# Nanobody variants against a COX assembly mitochondrial protein

Target, COX assembly mitochondrial protein from Pucciniomycotina (possibly a single domain): METLSRREEEVLRKSLKSDALKTCDPVVRDFAQCTEGRTVSIVWTCRKPLRAMQDCLRIHMSQDVVDQAKVDFLARRKASAQGAQPVISQAQMPSA

Starting nanobody, numbered sequentially along the chain: EVQLVESGGGLVQAGGSLRLSCVASGITISNSKLAWYRQPPGNERDWVATIYGRRISYADSVKGRFTVSRDNAKNTLYLQMNSLEPEDTATYYCWDLTSSIWGQGTLVTVSS

All structures and binding effects here were predicted by computation, not measured in experiments.

## 1. T50K/S57L/L97Q

In the binder's CDR2, T50 lay against target T23 and hydrogen-bonded to H60, while S57 grazed target I59 and H60. L97, in CDR3, rested on target K22 and T23. Bearing these substitutions, the binder was predicted to bind less strongly than the starting design. It could not be placed reliably on the target, and no single mutation could be blamed.

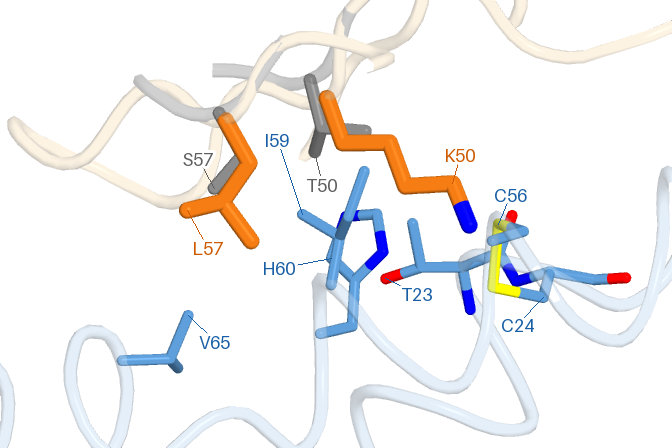
T50K and S57L overlaid on the earlier pose near target T23, I59 and H60, with old side chains gray, new ones orange and target residues blue. Here and below, any dashes link polar atoms that lie close in one sampled model; some don't hold up in repeat predictions, and the text doesn't count them.

## 2. T50Q

Only T50, the binder's link to target T23 and H60, was changed. Relative to the starting design, T50Q was likely detrimental to binding. Again no dependable complex emerged. Glutamine can form hydrogen bonds too, but its longer side chain may not have fitted where threonine did.

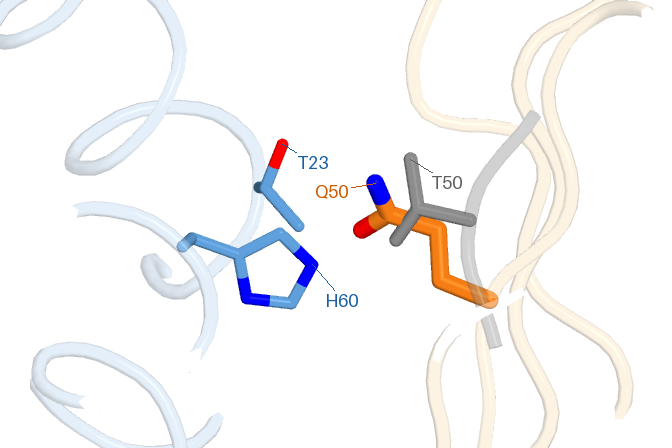
T50Q with target T23 and H60.

## 3. S57I

Binder S57 had only skimmed target I59 and H60. Taken alone, the S57I variant was predicted to bind far more tightly, and it became the working design.

The isoleucine settled against target H60 and V65, probably covering nonpolar surface that the small, polar serine had left open. Nearby, binder Y52 gained contact with target D19, including a hydrogen bond to its backbone, and the hydrogen bond from binder T50 moved from H60 to T23.

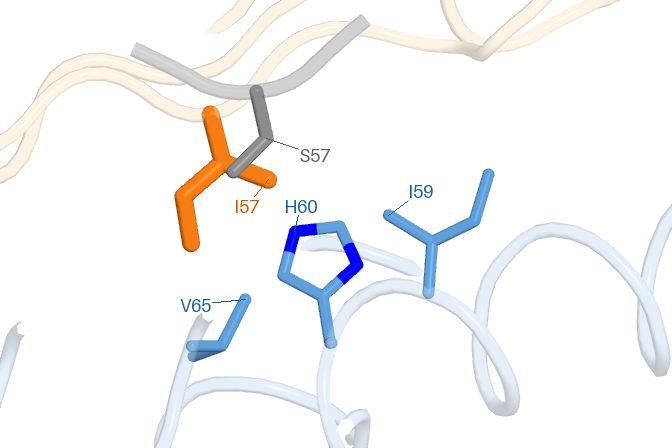
S57I with target I59, H60 and V65.

## 4. W95R

W95, in the binder's CDR3, lay across target K22, T23 and P26. Once W95R was in the sequence, predicted affinity was much lower than for the working design. The binding mode became uncertain. A flexible, charged arginine was probably a poor substitute for a flat ring system against proline and threonine.

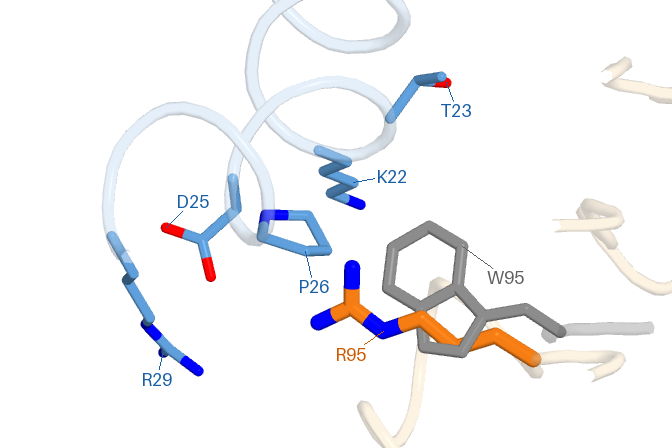
W95R with target K22, T23, D25, P26 and R29.

## 5. I56H/W95K/L97N

Binder I56, in CDR2, had no consistent target contact, whereas W95 and L97 together covered target K22, T23 and P26. With the working design as the baseline, these mutations lowered predicted affinity.

H56 also stayed unengaged. K95 hydrogen-bonded to the backbone of target K22 and N97 to T23, while binder T50 and Y52 lost hydrogen bonds. The new polar contacts may not have repaid the lost nonpolar coverage, though the mutations' effects could not be separated.

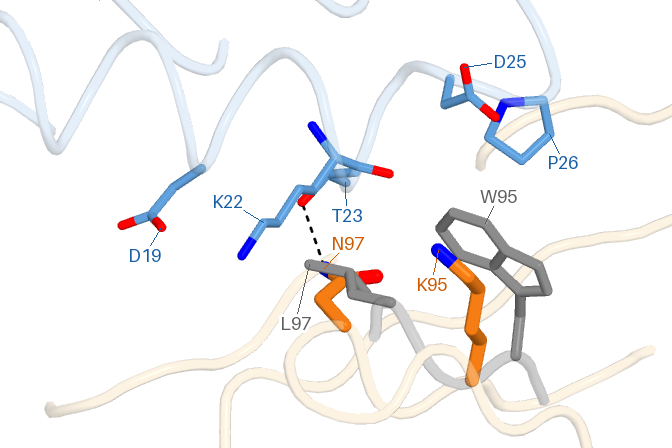
W95K and L97N with target D19, K22, T23, D25 and P26.

## 6. A35D/Y52N/Y58T

Binder Y52 touched target D19, T23 and H60, hydrogen-bonding to H60 and the D19 backbone. A35, in CDR1, was just within reach of target T23, as was Y58, in CDR2, of target I59. For this combination, the prediction was much looser binding. No trustworthy pose was found. Burying a charge at position 35 or removing aromatic rings could each have contributed.

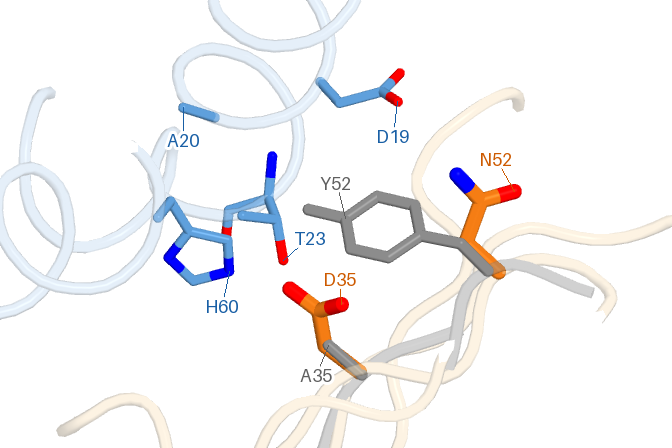
Y52N and A35D overlaid on the earlier pose near target D19, A20, T23 and H60.

## 7. T50V/Y52F/A59G

Binder T50 hydrogen-bonded to target T23, Y52 to H60 and the D19 backbone, and A59 brushed target I59. Bearing these substitutions, the binder was expected to bind far less strongly. Its position on the target was unresolved. Valine and phenylalanine preserve shape but lack hydroxyls, which suggested that those groups mattered, although glycine could also have loosened the CDR2 backbone.

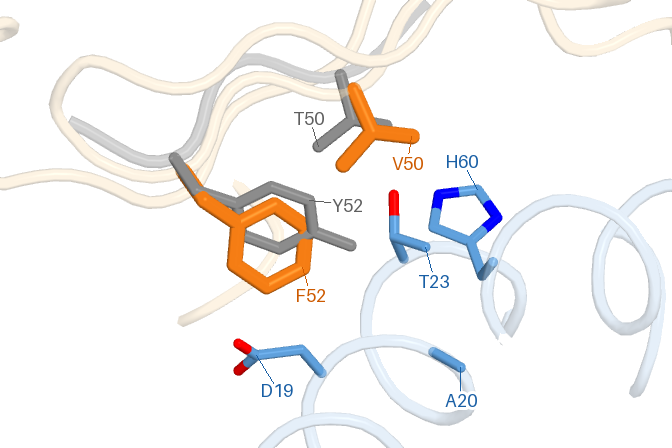
Y52F and T50V overlaid on the earlier pose near target D19, A20, T23 and H60.

## 8. A59P

Binder A59 sat at the edge of the interface, close to target I59. Relative to the working design, A59P was likely harmful to binding. Proline made the same marginal contact, but binder Y52 lost its contact with target T23 and its hydrogen bond to H60, and T50 switched its bond to H60. The rigid proline may have shifted CDR2.

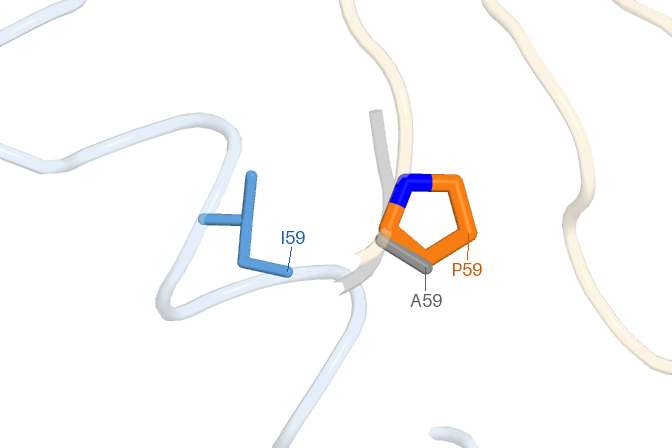
A59P with target I59.

## 9. Y52N

Binder Y52, which spanned target D19, T23 and H60, was now changed by itself. Taken alone, the Y52N variant was predicted to bind less tightly than the working design. Asparagine hydrogen-bonded to D19 but reached neither T23 nor H60, and binder R55 came away from target Q68. With these neighbors, the smaller side chain apparently left surface uncovered.

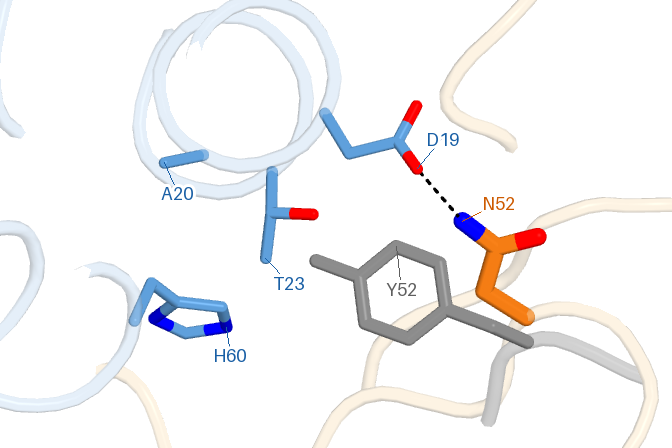
Y52N with target D19, A20, T23 and H60.

## 10. L97Q

Binder L97 leaned on target K22 and T23. Once L97Q was in the sequence, predicted affinity was about the same, and the mutation was not carried forward.

Glutamine stayed against K22 and hydrogen-bonded to T23 and its backbone, while binder Y52 lost its hold on target D19. Gains and losses may have canceled. This tolerance also pointed toward the CDR2 mutations as the likelier problem in variant 1.

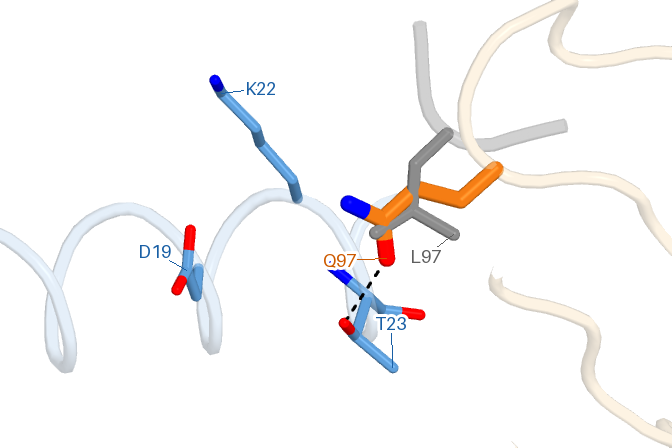
L97Q with target D19, K22 and T23.

## 11. T50V/Y58H/L97G

Binder T50 and L97 both touched target T23, L97 also met K22, and Y58 lightly contacted target I59. Against the working design, this set sharply lowered computed affinity. The complex could not be modelled with confidence. Removing both the T50 hydroxyl and the L97 side chain plausibly left T23 poorly held, though neither change was isolated.

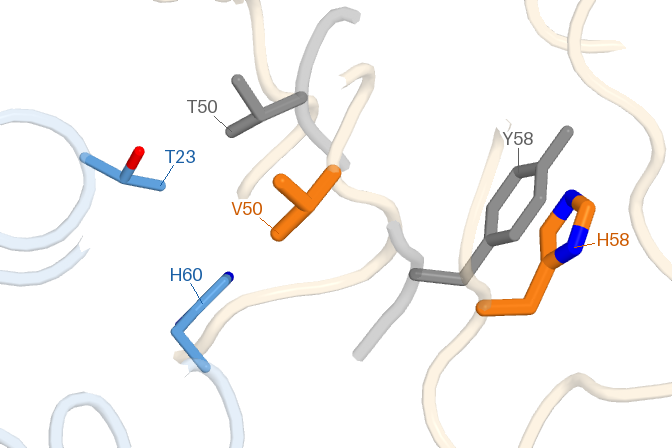
T50V and Y58H with target T23 and H60.

## 12. L97F

The binder's leucine beside target K22 and T23 was replaced with an aromatic residue. For L97F, the prediction was far looser binding. Phenylalanine kept T23 but lost K22. Although binder K33 gained contact with T23, T50 lost its hydrogen bond there and Y52 left target D19. The bulky ring probably disturbed the fit around it.

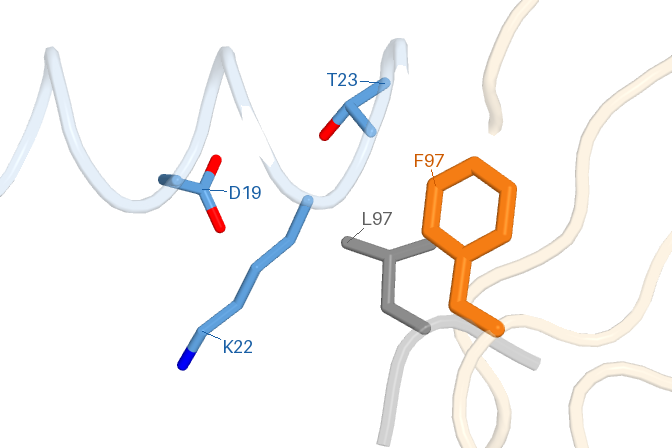
L97F with target D19, K22 and T23.

## 13. W95T

The binder's tryptophan over target K22, T23 and P26 was exchanged for a small residue. Bearing W95T, the binder was predicted to bind much less strongly. Threonine made no lasting target contact, and binder K33 lost its salt bridge to target D19. Together with the arginine and lysine variants, this suggested that the position needed a broad aromatic face.

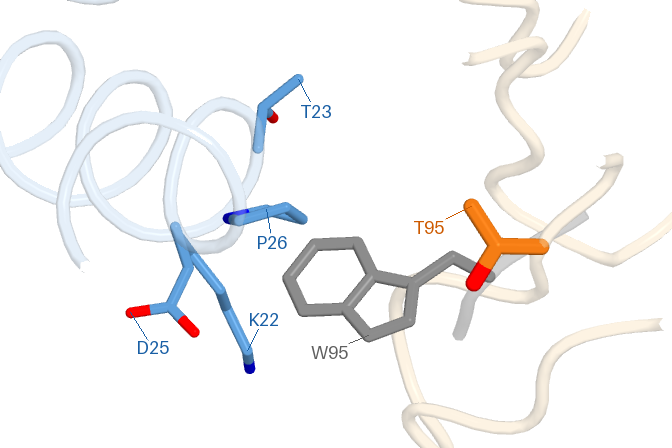
W95T with target K22, T23, D25 and P26.

## 14. S100K

S100, in the binder's CDR3, had no stable contact with the target. Relative to the working design, S100K was likely beneficial for binding, and it was kept alongside S57I.

The lysine formed a salt bridge with target D25, and its length and charge probably let it reach a partner that serine could not. Binder Y37 also gained contact with target V27, and W47 with T23.

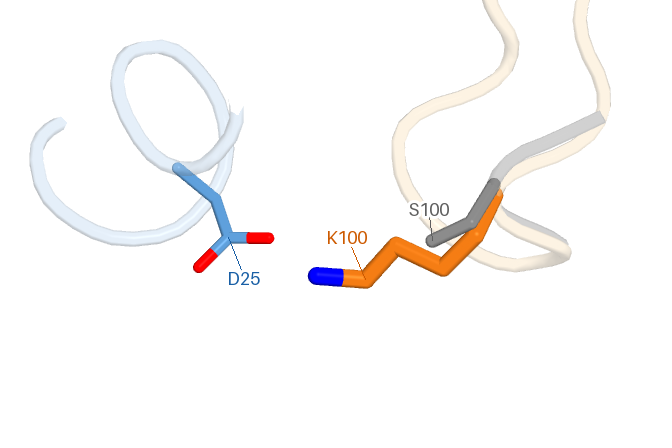
S100K with target D25.

## 15. L97Y

Binder L97 still rested on target K22 and T23. Taken alone, the L97Y variant was expected to bind far less tightly than the new working design. Tyrosine touched both residues, yet binder K33 lost its salt bridge to target D19, Y52 no longer lay against D19, and W47 left T23. As with phenylalanine, a ring here seemed to cost contacts elsewhere.

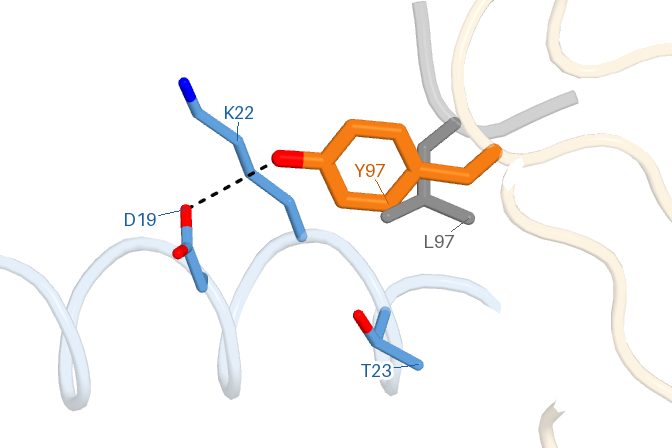
L97Y with target D19, K22 and T23.

## 16. Y52S/R55I/Y58F

Binder Y52 engaged target D19, T23 and H60. R55, also in CDR2, formed a salt bridge with D19 and ran along target Q68, A69 and D72, while Y58 grazed I59. With these mutations in the sequence, predicted affinity was much lower.

S52 lost steady contact, I55 touched only A69, and F58 remained peripheral. Binder W95 also slipped off target K22 and T23. Shrinking positions 52 and 55 together probably removed too much of the CDR2 surface.

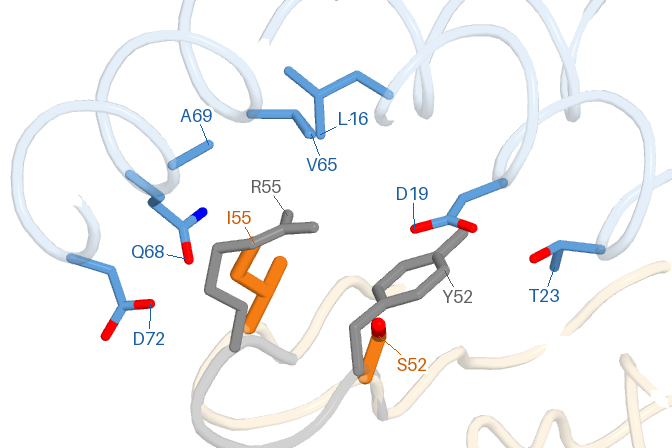
R55I and Y52S with target L16, D19, T23, V65, Q68, A69 and D72.

## 17. Y52N/R55Y/L97I

Binder Y52 and R55 both held target D19, with Y52 extending to T23 and H60 and R55 to Q68, A69 and D72. L97 met target K22 and T23. With the working design as the baseline, this combination raised predicted affinity, and all three mutations were carried forward.

N52 only brushed D19, but Y55 nestled among target L16, H60, V65 and Q68, and I97 preserved the leucine's contacts. Binder R54 gained a salt bridge to D19 and a hydrogen bond to S15, while K100 lost its bridge to D25. Since Y52N alone had been unfavorable earlier, Y55 and R54 may have compensated for it, but no mutation could be credited individually.

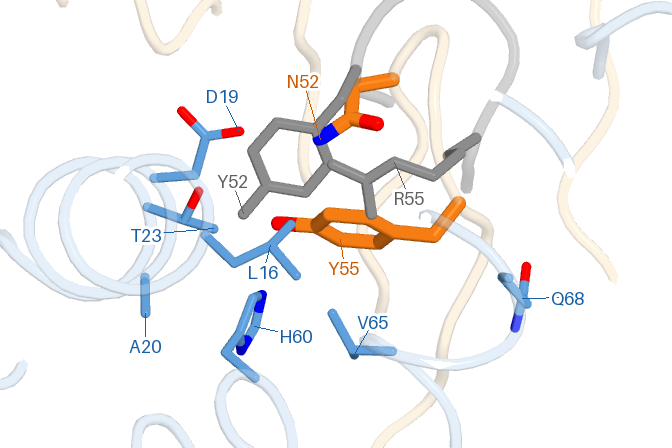
R55Y and Y52N with target L16, D19, A20, T23, H60, V65 and Q68.

## 18. G53V

G53, in the binder's CDR2, lay just within reach of target D72 and R76. For G53V, the prediction was looser binding than the working design. Valine found no consistent partner, and binder Y55 lost contact with target H60 and V65. The loop may have needed glycine's backbone freedom to position that tyrosine.

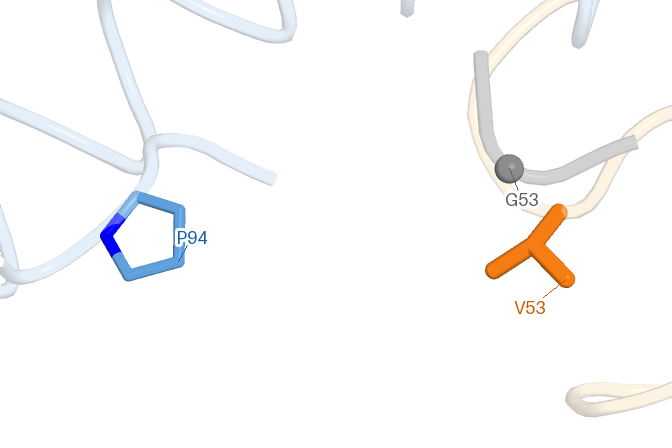
G53V with target P94.

## The final design and what the target favors

The best design was variant 17, carrying Y52N/R55Y/S57I/L97I/S100K. It was predicted to bind far more strongly than the starting nanobody, with a confidently modelled interface.

Final sequence: EVQLVESGGGLVQAGGSLRLSCVASGITISNSKLAWYRQPPGNERDWVATINGRYIIYADSVKGRFTVSRDNAKNTLYLQMNSLEPEDTATYYCWDITSKIWGQGTLVTVSS

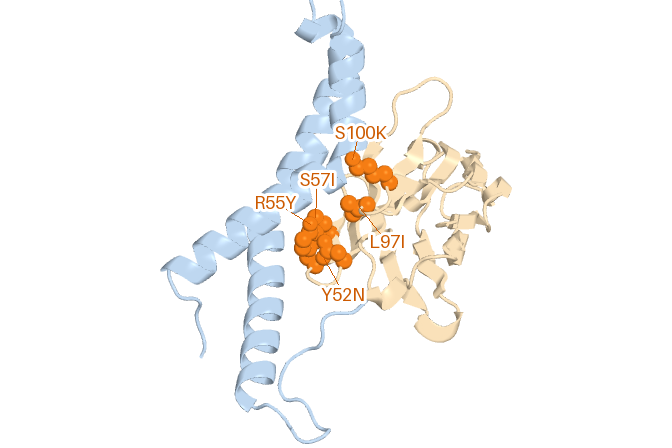
The whole final complex, with the target pale blue, the binder pale orange and side chains that differ from the start as orange spheres.

The predictions favored nonpolar coverage of two helical patches. At target K22, T23 and P26, this meant tryptophan at binder position 95 and a medium-sized, nonaromatic residue at 97. At target L16, I59, H60 and V65, it meant isoleucine at 57, the clearest single gain, and possibly tyrosine at 55. Between the patches, the small, hydroxyl-bearing T50 was present in every confidently placed design.

Framework residues, left unmutated, also carried the interface: binder Y37 and W102 met target P26, W47 covered C56, I59 and H60, and R45 and D60 paired with target D30 and R58. Basic side chains at binder positions 33 and 54 complemented target D19. Lysine at 100 was favored when introduced, but its final role was doubtful because it ended up near the like-charged target R29.

The predictions argued against replacing binder W95 or T50, placing rings at 97, restricting CDR2 with valine at 53 or proline at 59, and shrinking Y52 without compensating contacts nearby.